# Designing an antibody Fv against a Bradyrhizobium DNA-binding protein

A helical tryptophan, set among arginines and acidic residues, marks the binding site on this DNA-binding protein from Bradyrhizobium. The binder is an antibody Fv. Every complex described here is a computed model, and every binding outcome is a prediction rather than a measurement.

Target sequence: MATEQAPANYLPRKKAGAYIGERVRGRPYSEITLIGWERDGRGPPVTRIGRDVVYFIPSIEKWMRDQEQSVPGRRQSASAA

Starting design: VH: EVQLQESGPSLVKPSQTLSLTCSVTGDSVTSNYWSWIRKFPGNKLEYMGYIYHNGNTSYHPSLKSRISITRDTSKNQHYLQLSSVTTEDTATYYCANTGRLYWGEGTLVTVSA VL: DIVLTQSPATLSVTPGDSVSLSCRASQSVDELLHWYQQKSHESPRLLIKYAEQLESGIPSRFSGSGSGTDFTLSINSVETEDFGMYFCQQTVKDPFTFGGGTKLEIK

Predicted complex (target, then binder):
């Protein structure tokens, strides 16, 4: 298997910041903010491939869902999966 | 739940070394970064420095010649040493986890002849 | 060092007022700016992290805004337990400096 740079399911840090920020607040988060999150033990999981730092899009999305608070008694429909 | 408790002398003489211990429960001193912060009379806060999970330290430039932050992973503690103290080092000293910004209860240290 | 300048130094208000506290950084701190409350003889309590994110357990009357160099902590309808000191802190660059504080006091 050839060594690959960030494939389609992975985002470099700058693009991960844009991905998250546009969905959360309508504007990008900076790389510096994501670096601070990582240092602080927060933010989505980071994948290190050599010197490259990338984010796996499904992991970003799981992380964003995990930031939501469930309302007591609220049920998610079975259509997810 | 994370709890931080400072301990050490409440009175230190000028020119001596101030030594404080932070005892950590509910987390590991090898996770994230662990720091010391002090509050002077008059409500001014100063970030003194930290020890990172890999053992590297970073100190406020004004304190670099006098400060040491270390840890003991077996006791789950980290420590502050501040040498050559003067009355201007009188403050309430807090240990903290900087990543989550949890603070200990603080301990007042008075430097007086 | 990044200098954080808080204004006003003292803010005198009546319970029920809505207020805004300012923190200005000498250089960009992006979103790595946090707000604390400290009452007499207590440890600082984190209110807002990363400029705008409300810490769990903090009442929704507190909110933060800003990015870069200009930041605001807002309190809608101040309650009697809100009086005390408020500090901002940046964590973009060592040393992770604090502002000089704003004292919120009863008028």
């Amino acid at each position: 298997m050839a060594t690959e740079q960030a494939p389609a399911n992975y985002l470099p840090r700058k693009k991960a910041g844009a991905y998250i920020g546009e969905r959360v607040r309508g504007r990008p988060y900076s790389e510096i903010t994501l670096i601070g999150w990582e240092r602080d033990g927060r933010g989505p999981p980071v994948t290190r491939i050599g010197r490259d730092v990338v984010y796996f899009i499904p992991s970003i999305e799981k992380w964003m869902r995990d930031q939501e608070q469930s309302v007591p008694g609220r049920r998610q429909s079975a259509s997810a999966a | 739940e994370v709890q931080l408790q400072e301990s050490g002398p409440s009175l230190v003489k000028p020119s001596q070394t101030l030594s404080l211990t932070c005892s950590v429960t509910g987390d590991s001193v090898t996770s994230n970064y662990w720091s010391w912060i002090r509050k002077f009379p008059g409500n001014k806060l100063e970030y003194m420095g930290y020890i990172y999970h890999n053992g590297n330290t970073s100190y406020h430039p004004s304190l670099k010649s006098r400060i040491s932050i270390t840890r003991d992973t077996s006791k789950n503690q980290h420590y502050l040493q501040l040498s050559s103290v003067t009355t201007e080092d009188t403050a309430t000293y807090y240990c903290a986890n900087t990543g989550r910004l949890y603070w200990g209860e603080g301990t007042l240290v008075t430097v007086s002849a | 060092d990044i200098v954080l300048t808080q204004s006003p130094a003292t803010l005198s208000v009546t319970p029920g007022d809505s207020v805004s506290l300012s923190c200005r950084a000498s250089q960009s701190v992006d979103e790595l700016l946090h707000w604390y409350q400290q009452k007499s003889h207590e440890s600082p309590r984190l209110l807002i992290k990363y400029a705008e994110q409300l810490e769990s357990g903090i009442p929704s009357r507190f909110s933060g805004s800003g990015s870069g160099t200009d930041f605001t902590l807002s309190i809608n309808s101040v309650e009697t337990e809100d009086f005390g000191m408020y500090f901002c802190q940046q964590t973009v660059k060592d040393p992770f400096t604090f502002g000089g504080g704003t004292k919120l006091e009863i008028k």

Numbering is sequential along each chain. In the starting model, VL Y50 in CDR-L2 rests against target W37 and R42 and hydrogen-bonds to target D40. VH Y33 hydrogen-bonds to target R39 and D40, while VL E31 forms a salt bridge with target R25. Each variant is built on and compared with the template, meaning the best design so far.

## VH R100V and VL Y50I

With VH R100V and VL Y50I, binding to the target drops sharply, per the model. VH R100 in CDR-H3 only grazes target R42, whereas VL Y50 provides both ring packing and a hydrogen bond. Isoleucine has neither a ring nor a hydroxyl, which makes the VL edit the likelier cause. However, the variant has no reliable pose, and the two edits cannot be separated.

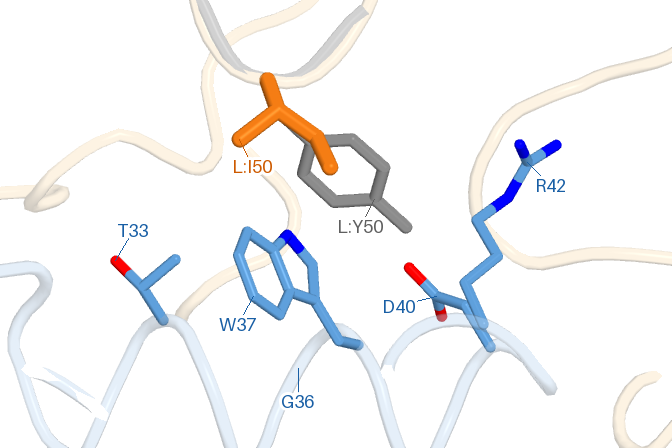
VL Y50I overlaid on the template pose, with the old side chain gray, the new one orange, and target W37, D40 and R42 blue. Throughout, dashed lines are the polar contacts of just the one model drawn; the text follows the consensus of the predictions, so the two can differ.

## VH G99D and VL L32A

Given VH G99D and VL L32A, the variant is expected to fall far short of the template in binding. The VH G99 backbone hydrogen-bonds to target R42, and VL L32 lies against target G36. The model cannot place the variant with confidence. Aspartate may bring negative charge too near target D40, and alanine may be too short to maintain the packing.

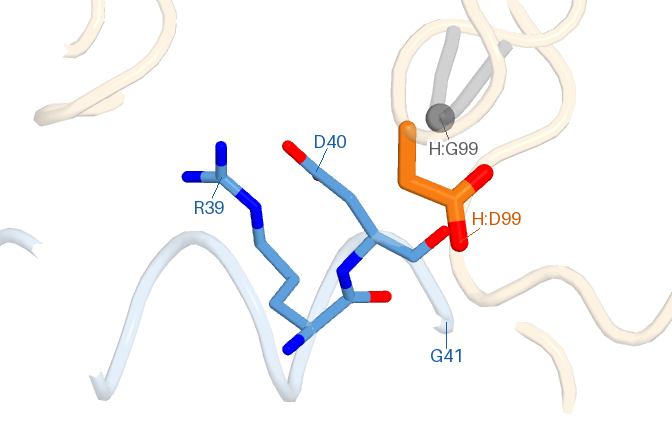
VH G99D overlaid on the template pose, beside target R39, D40 and G41.

## VH N32L/H53K/R100L

The VH N32L/H53K/R100L change is predicted to help binding. VH N32 packs against target D40 and hydrogen-bonds to its backbone, while leucine only brushes target E38 through G41. VH position 53 has no steady contact before or after, and VH L100 gives up the arginine's light touch on target R42.

The pose shifts. VH T98 now meets target D40, VL K49 packs against target R42, and VL Y50 gains a hydrogen bond to the target G36 backbone. Contacts from VH Y52 to target R39, VH G99 to target R42 and VL L32 to target G36 disappear. Removing a positive charge near target R42 may help, but no edit is isolated. This variant becomes the template.

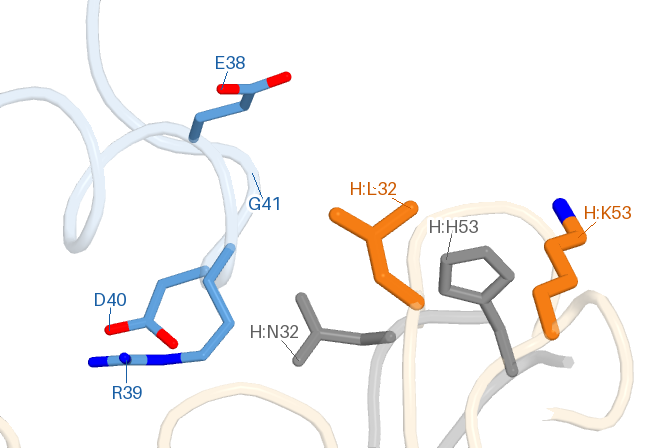
VH N32L/H53K with target E38, R39, D40 and G41.

## VL L32I

For VL L32I, the model expects binding to fall steeply. In the shifted pose, this CDR-L1 leucine sits against target I32 and T33, and with isoleucine no convincing complex forms. The two side chains match in size and are both hydrophobic, so shape probably matters: isoleucine branches closer to the backbone and may fit poorly against the target helix.

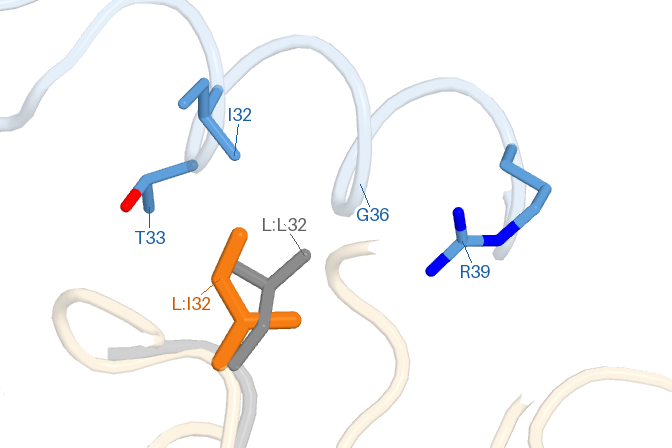
VL L32I overlaid on the template pose, near target I32, T33, G36 and R39.

## VH Y52F and VL D30E/Y50W

With VH Y52F and VL D30E/Y50W, modelled binding drops sharply. VH Y52 has no steady contact in the template, VL D30 hydrogen-bonds to target S30, and VL Y50 engages target G36, W37 and D40. The variant's placement is uncertain. Tryptophan is aromatic but bulkier than tyrosine and lacks its hydroxyl, and glutamate may overreach target S30.

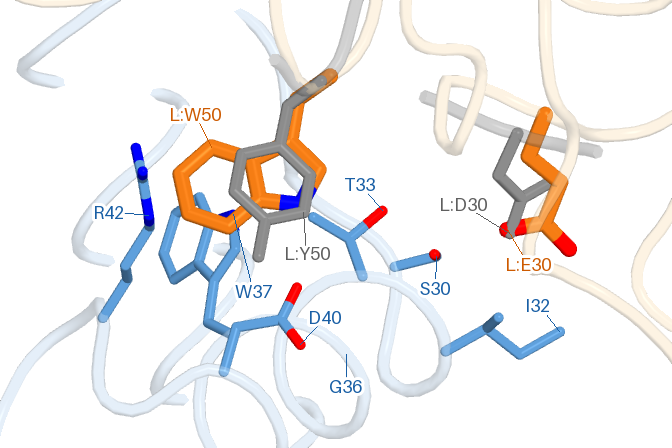
VL D30E/Y50W overlaid on the template pose, with target S30, G36, W37 and D40.

## VL L32D/Y50S/F96P

Given VL L32D/Y50S/F96P, the variant is expected to bind far less well than the template. The edits remove side chains that pack against the target helix: VL L32 on target I32 and T33, VL Y50 on target W37, and VL F96 on target R39. No dependable pose emerges, plausibly because the replacements offer much less nonpolar surface.

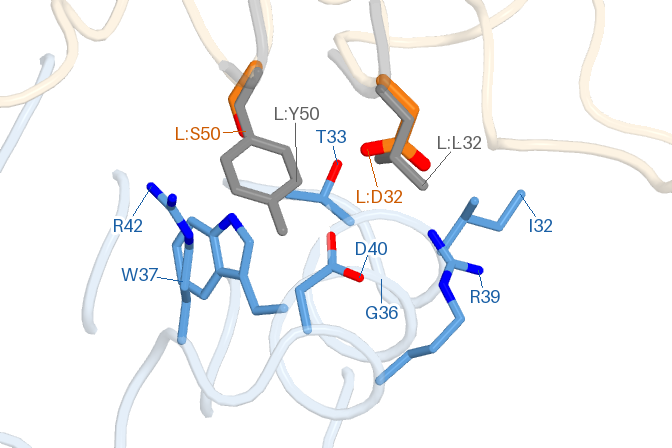
VL L32D/Y50S overlaid on the template pose, with target I32, T33, W37 and D40.

## VH Y50D and VL F96W

The combination of VH Y50D and VL F96W is predicted to hurt binding badly. VH Y50 in CDR-H2 makes no steady target contact, while VL F96 in CDR-L3 lies against target R39. The model leaves the new contacts unresolved. Tryptophan may crowd that arginine, or aspartate may disturb the Fv's own packing.

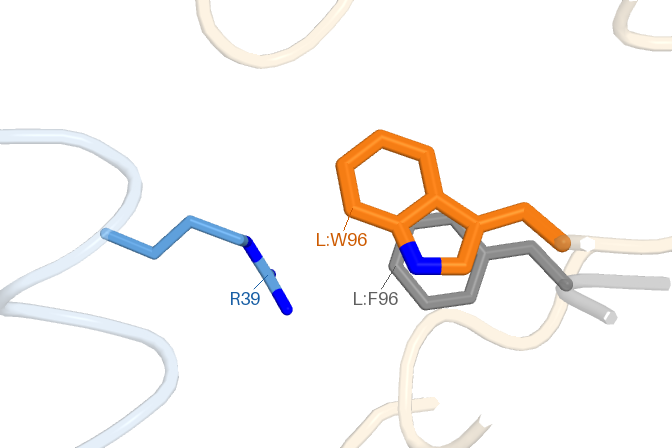
VL F96W beside target R39.

## VH L32V/Y52E and VL Y50I

For VH L32V/Y52E with VL Y50I, the model expects a large fall in binding. VH L32 only skims target E38 through G41, and VH Y52 has no lasting contact. Once again, a variant with isoleucine at VL position 50 cannot be placed reliably. Loss of the tyrosine's hydrogen bonds and ring is the simplest explanation, although the VH edits may contribute.

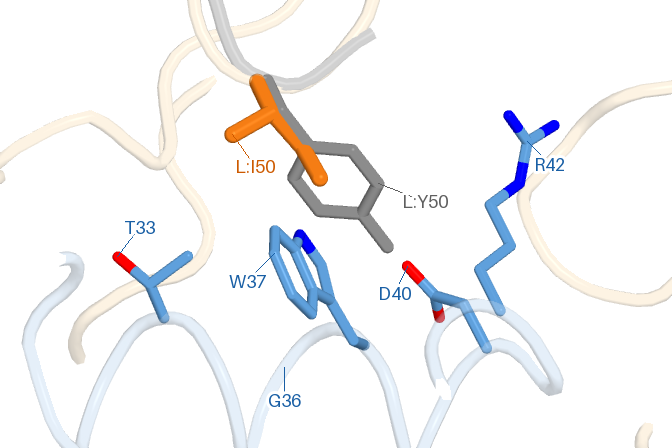
VL Y50I overlaid on the template pose, with target G36, W37, D40 and R42.

## VH Y52R and VL V92I

With VH Y52R and VL V92I, binding to the target rises, per the model. Neither residue at VH position 52 holds a steady contact. In CDR-L3, VL I92 packs against target I32 as valine does, and elsewhere VL Y50 gains a hydrogen bond to the target W37 backbone. The larger isoleucine may fill its hydrophobic contact better, but either edit could be responsible. Both are carried forward in the new template.

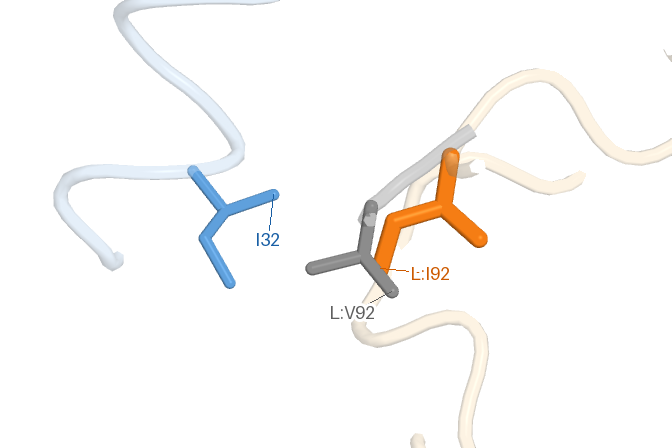
VL V92I beside target I32.

## VL K49R/Y50L/F96R

Given VL K49R/Y50L/F96R, predicted binding falls far below the template's. The framework residue VL K49 forms a salt bridge with target D40 and packs against target R42, while VL F96 now only grazes target R39. The variant has no trustworthy pose. Leucine cannot reproduce the side-chain hydrogen bonding of VL Y50, and an arginine at VL position 96 may repel target R39.

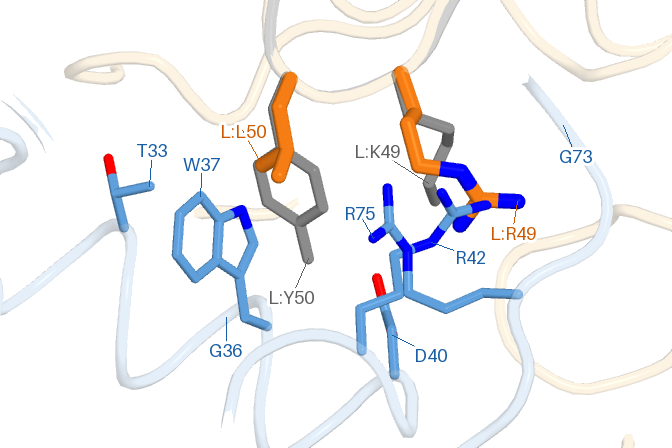
VL K49R/Y50L overlaid on the template pose, with target G36, W37, D40 and R42.

## VL E55M

The VL E55M change hurts predicted binding severely. This CDR-L2 glutamate forms a salt bridge with target R42, which methionine scarcely reaches. The pose shifts, and VL K49 loses its packing against the same arginine. The acid probably both holds target R42 in place and offsets the positive charge of VL K49 nearby, which a neutral side chain cannot do.

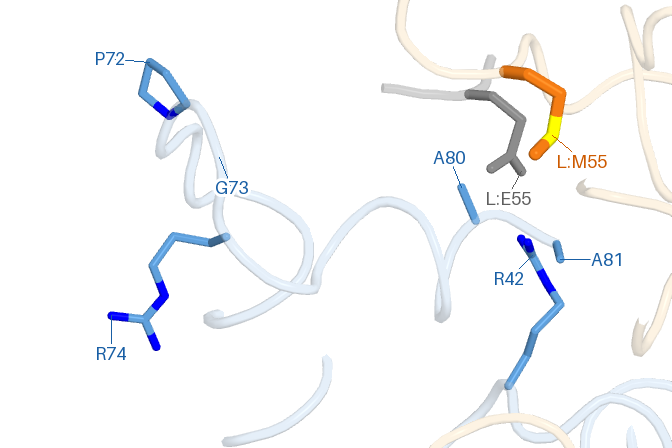
VL E55M with target R42, P72, G73 and R74.

## VH L32G and VL E31V/K49H

For VH L32G with VL E31V/K49H, the model expects binding to fall a long way. Glycine loses the light contacts of VH L32. VL V31 packs against target Y29 and T33, replacing a salt bridge to target R25. VL H49 packs against and hydrogen-bonds to target R42 but lacks the lysine's salt bridge to target D40.

As the pose shifts, VL E52 also loses its salt bridges to target R25 and R27. The new contacts apparently do not make up for the lost charge pairing.

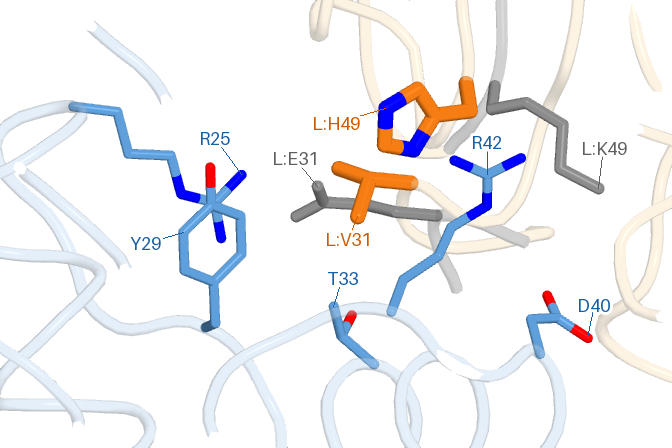
VL E31V/K49H with target R25, Y29, T33, D40 and R42.

## VH L101G

With VH L101G, modelled binding rises. The CDR-H3 leucine has no steady target contact, and glycine only just touches target R42, so the benefit seems indirect. The VH G99 backbone regains its hydrogen bond to target R42, VH L32 settles against target R39, and VL Q53 meets target W37, while VH T98 leaves target D40. Less bulk or more backbone freedom may let the loop seat better. This variant becomes the template.

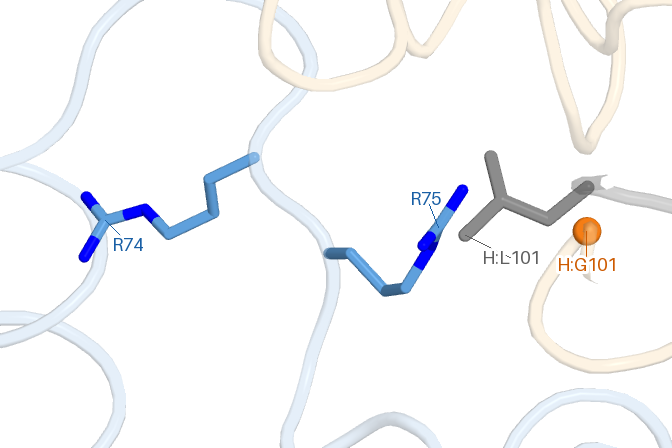
VH L101G with target R74 and R75.

## VL Y50R/T91S/I92L

Given VL Y50R/T91S/I92L, the variant is expected to trail the template in binding by a wide margin. In the template, VL Y50 hydrogen-bonds to target G36, W37 and D40, the VL T91 backbone bonds to target R39, and VL I92 lightly touches target I32. The model settles on no clear pose. Serine could keep a backbone bond, so suspicion falls mainly on the arginine, which replaces the ring with a positive charge near target R42.

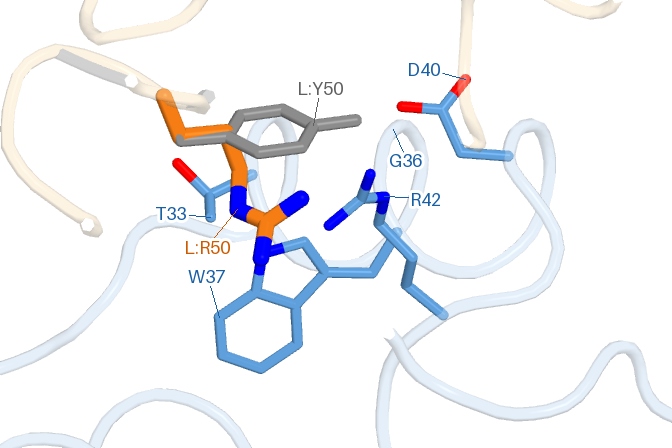
VL Y50R overlaid on the template pose, with target G36, W37, D40 and R42.

## VH R52L

The VH R52L change is predicted to hurt binding greatly. VH R52 makes only glancing contact with target R39, yet the leucine variant cannot be positioned with confidence. The contacts do not explain so large an effect. Earlier templates carry tyrosine here, so the result does not establish a general need for positive charge.

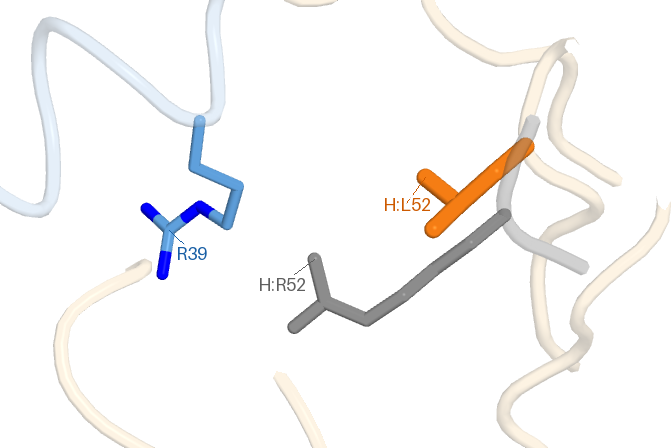
VH R52L beside target R39.

## VH G99M

For VH G99M, the model expects binding to fall sharply. Methionine keeps the backbone hydrogen bond to target R42 and adds packing against target D40, but the pose shifts. Although VL D30 gains a hydrogen bond to target T33, VL K49 loses its salt bridge to target D40, VL Y50 its packing on target G36, and VL Q53 its contact with target W37. The added side chain seems to lever the Fv out of a better fit.

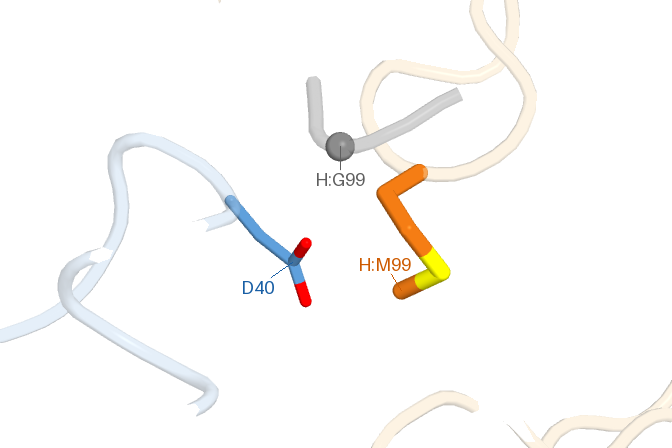
VH G99M beside target D40.

## Final design: VH N32L/Y52R/H53K/R100L/L101G and VL V92I

The best design overall is the template obtained with VH L101G. It is predicted to bind far better than the starting design, and its interface is modelled with confidence.

Final sequence: VH: EVQLQESGPSLVKPSQTLSLTCSVTGDSVTSLYWSWIRKFPGNKLEYMGYIRKNGNTSYHPSLKSRISITRDTSKNQHYLQLSSVTTEDTATYYCANTGLGYWGEGTLVTVSA VL: DIVLTQSPATLSVTPGDSVSLSCRASQSVDELLHWYQQKSHESPRLLIKYAEQLESGIPSRFSGSGSGTDFTLSINSVETEDFGMYFCQQTIKDPFTFGGGTKLEIK

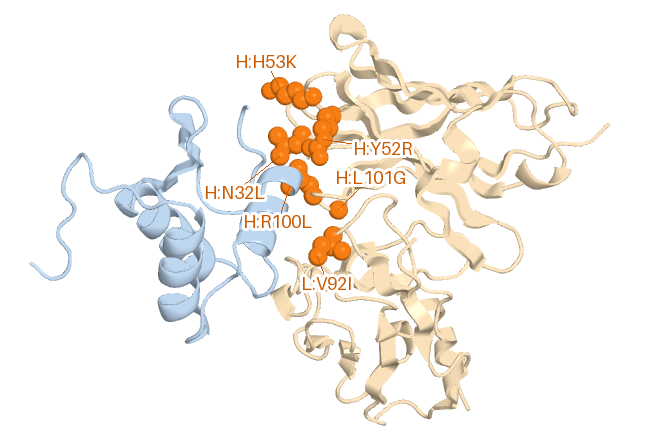
The final complex, with the target pale blue, the binder pale orange, and side chains that differ from the start as orange spheres.

## What the predictions favor

The predictions favor tyrosine at VL position 50, where it combines packing with hydrogen bonds around target G36, W37 and D40. Every variant that replaces it fares far worse, though each also carries other edits. Nearby, VL position 32 prefers leucine to isoleucine against target I32.

Complementary charges surround this patch: VL E55 pairs with target R42, VL K49 with target D40, VL E31 with target R25, and VL E52 with target R25 and R27. Of these, only VL E55 is tested alone. VH Y33 against target R39 and D40, and VL L54 and S56 along the target G73–R74 loop, also support the modelled interface but are never varied.

In CDR-H3, the predictions favor glycine at VH positions 99 and 101, with the backbone of the former reaching target R42. At VH position 52, arginine does far better than leucine for reasons that remain unclear. VH L32, K53 and L100 and VL I92 are supported only as parts of combined edits. The changes to avoid are replacing VL Y50, neutralizing the salt bridges, branching VL position 32 near the backbone, and adding bulk at VH G99.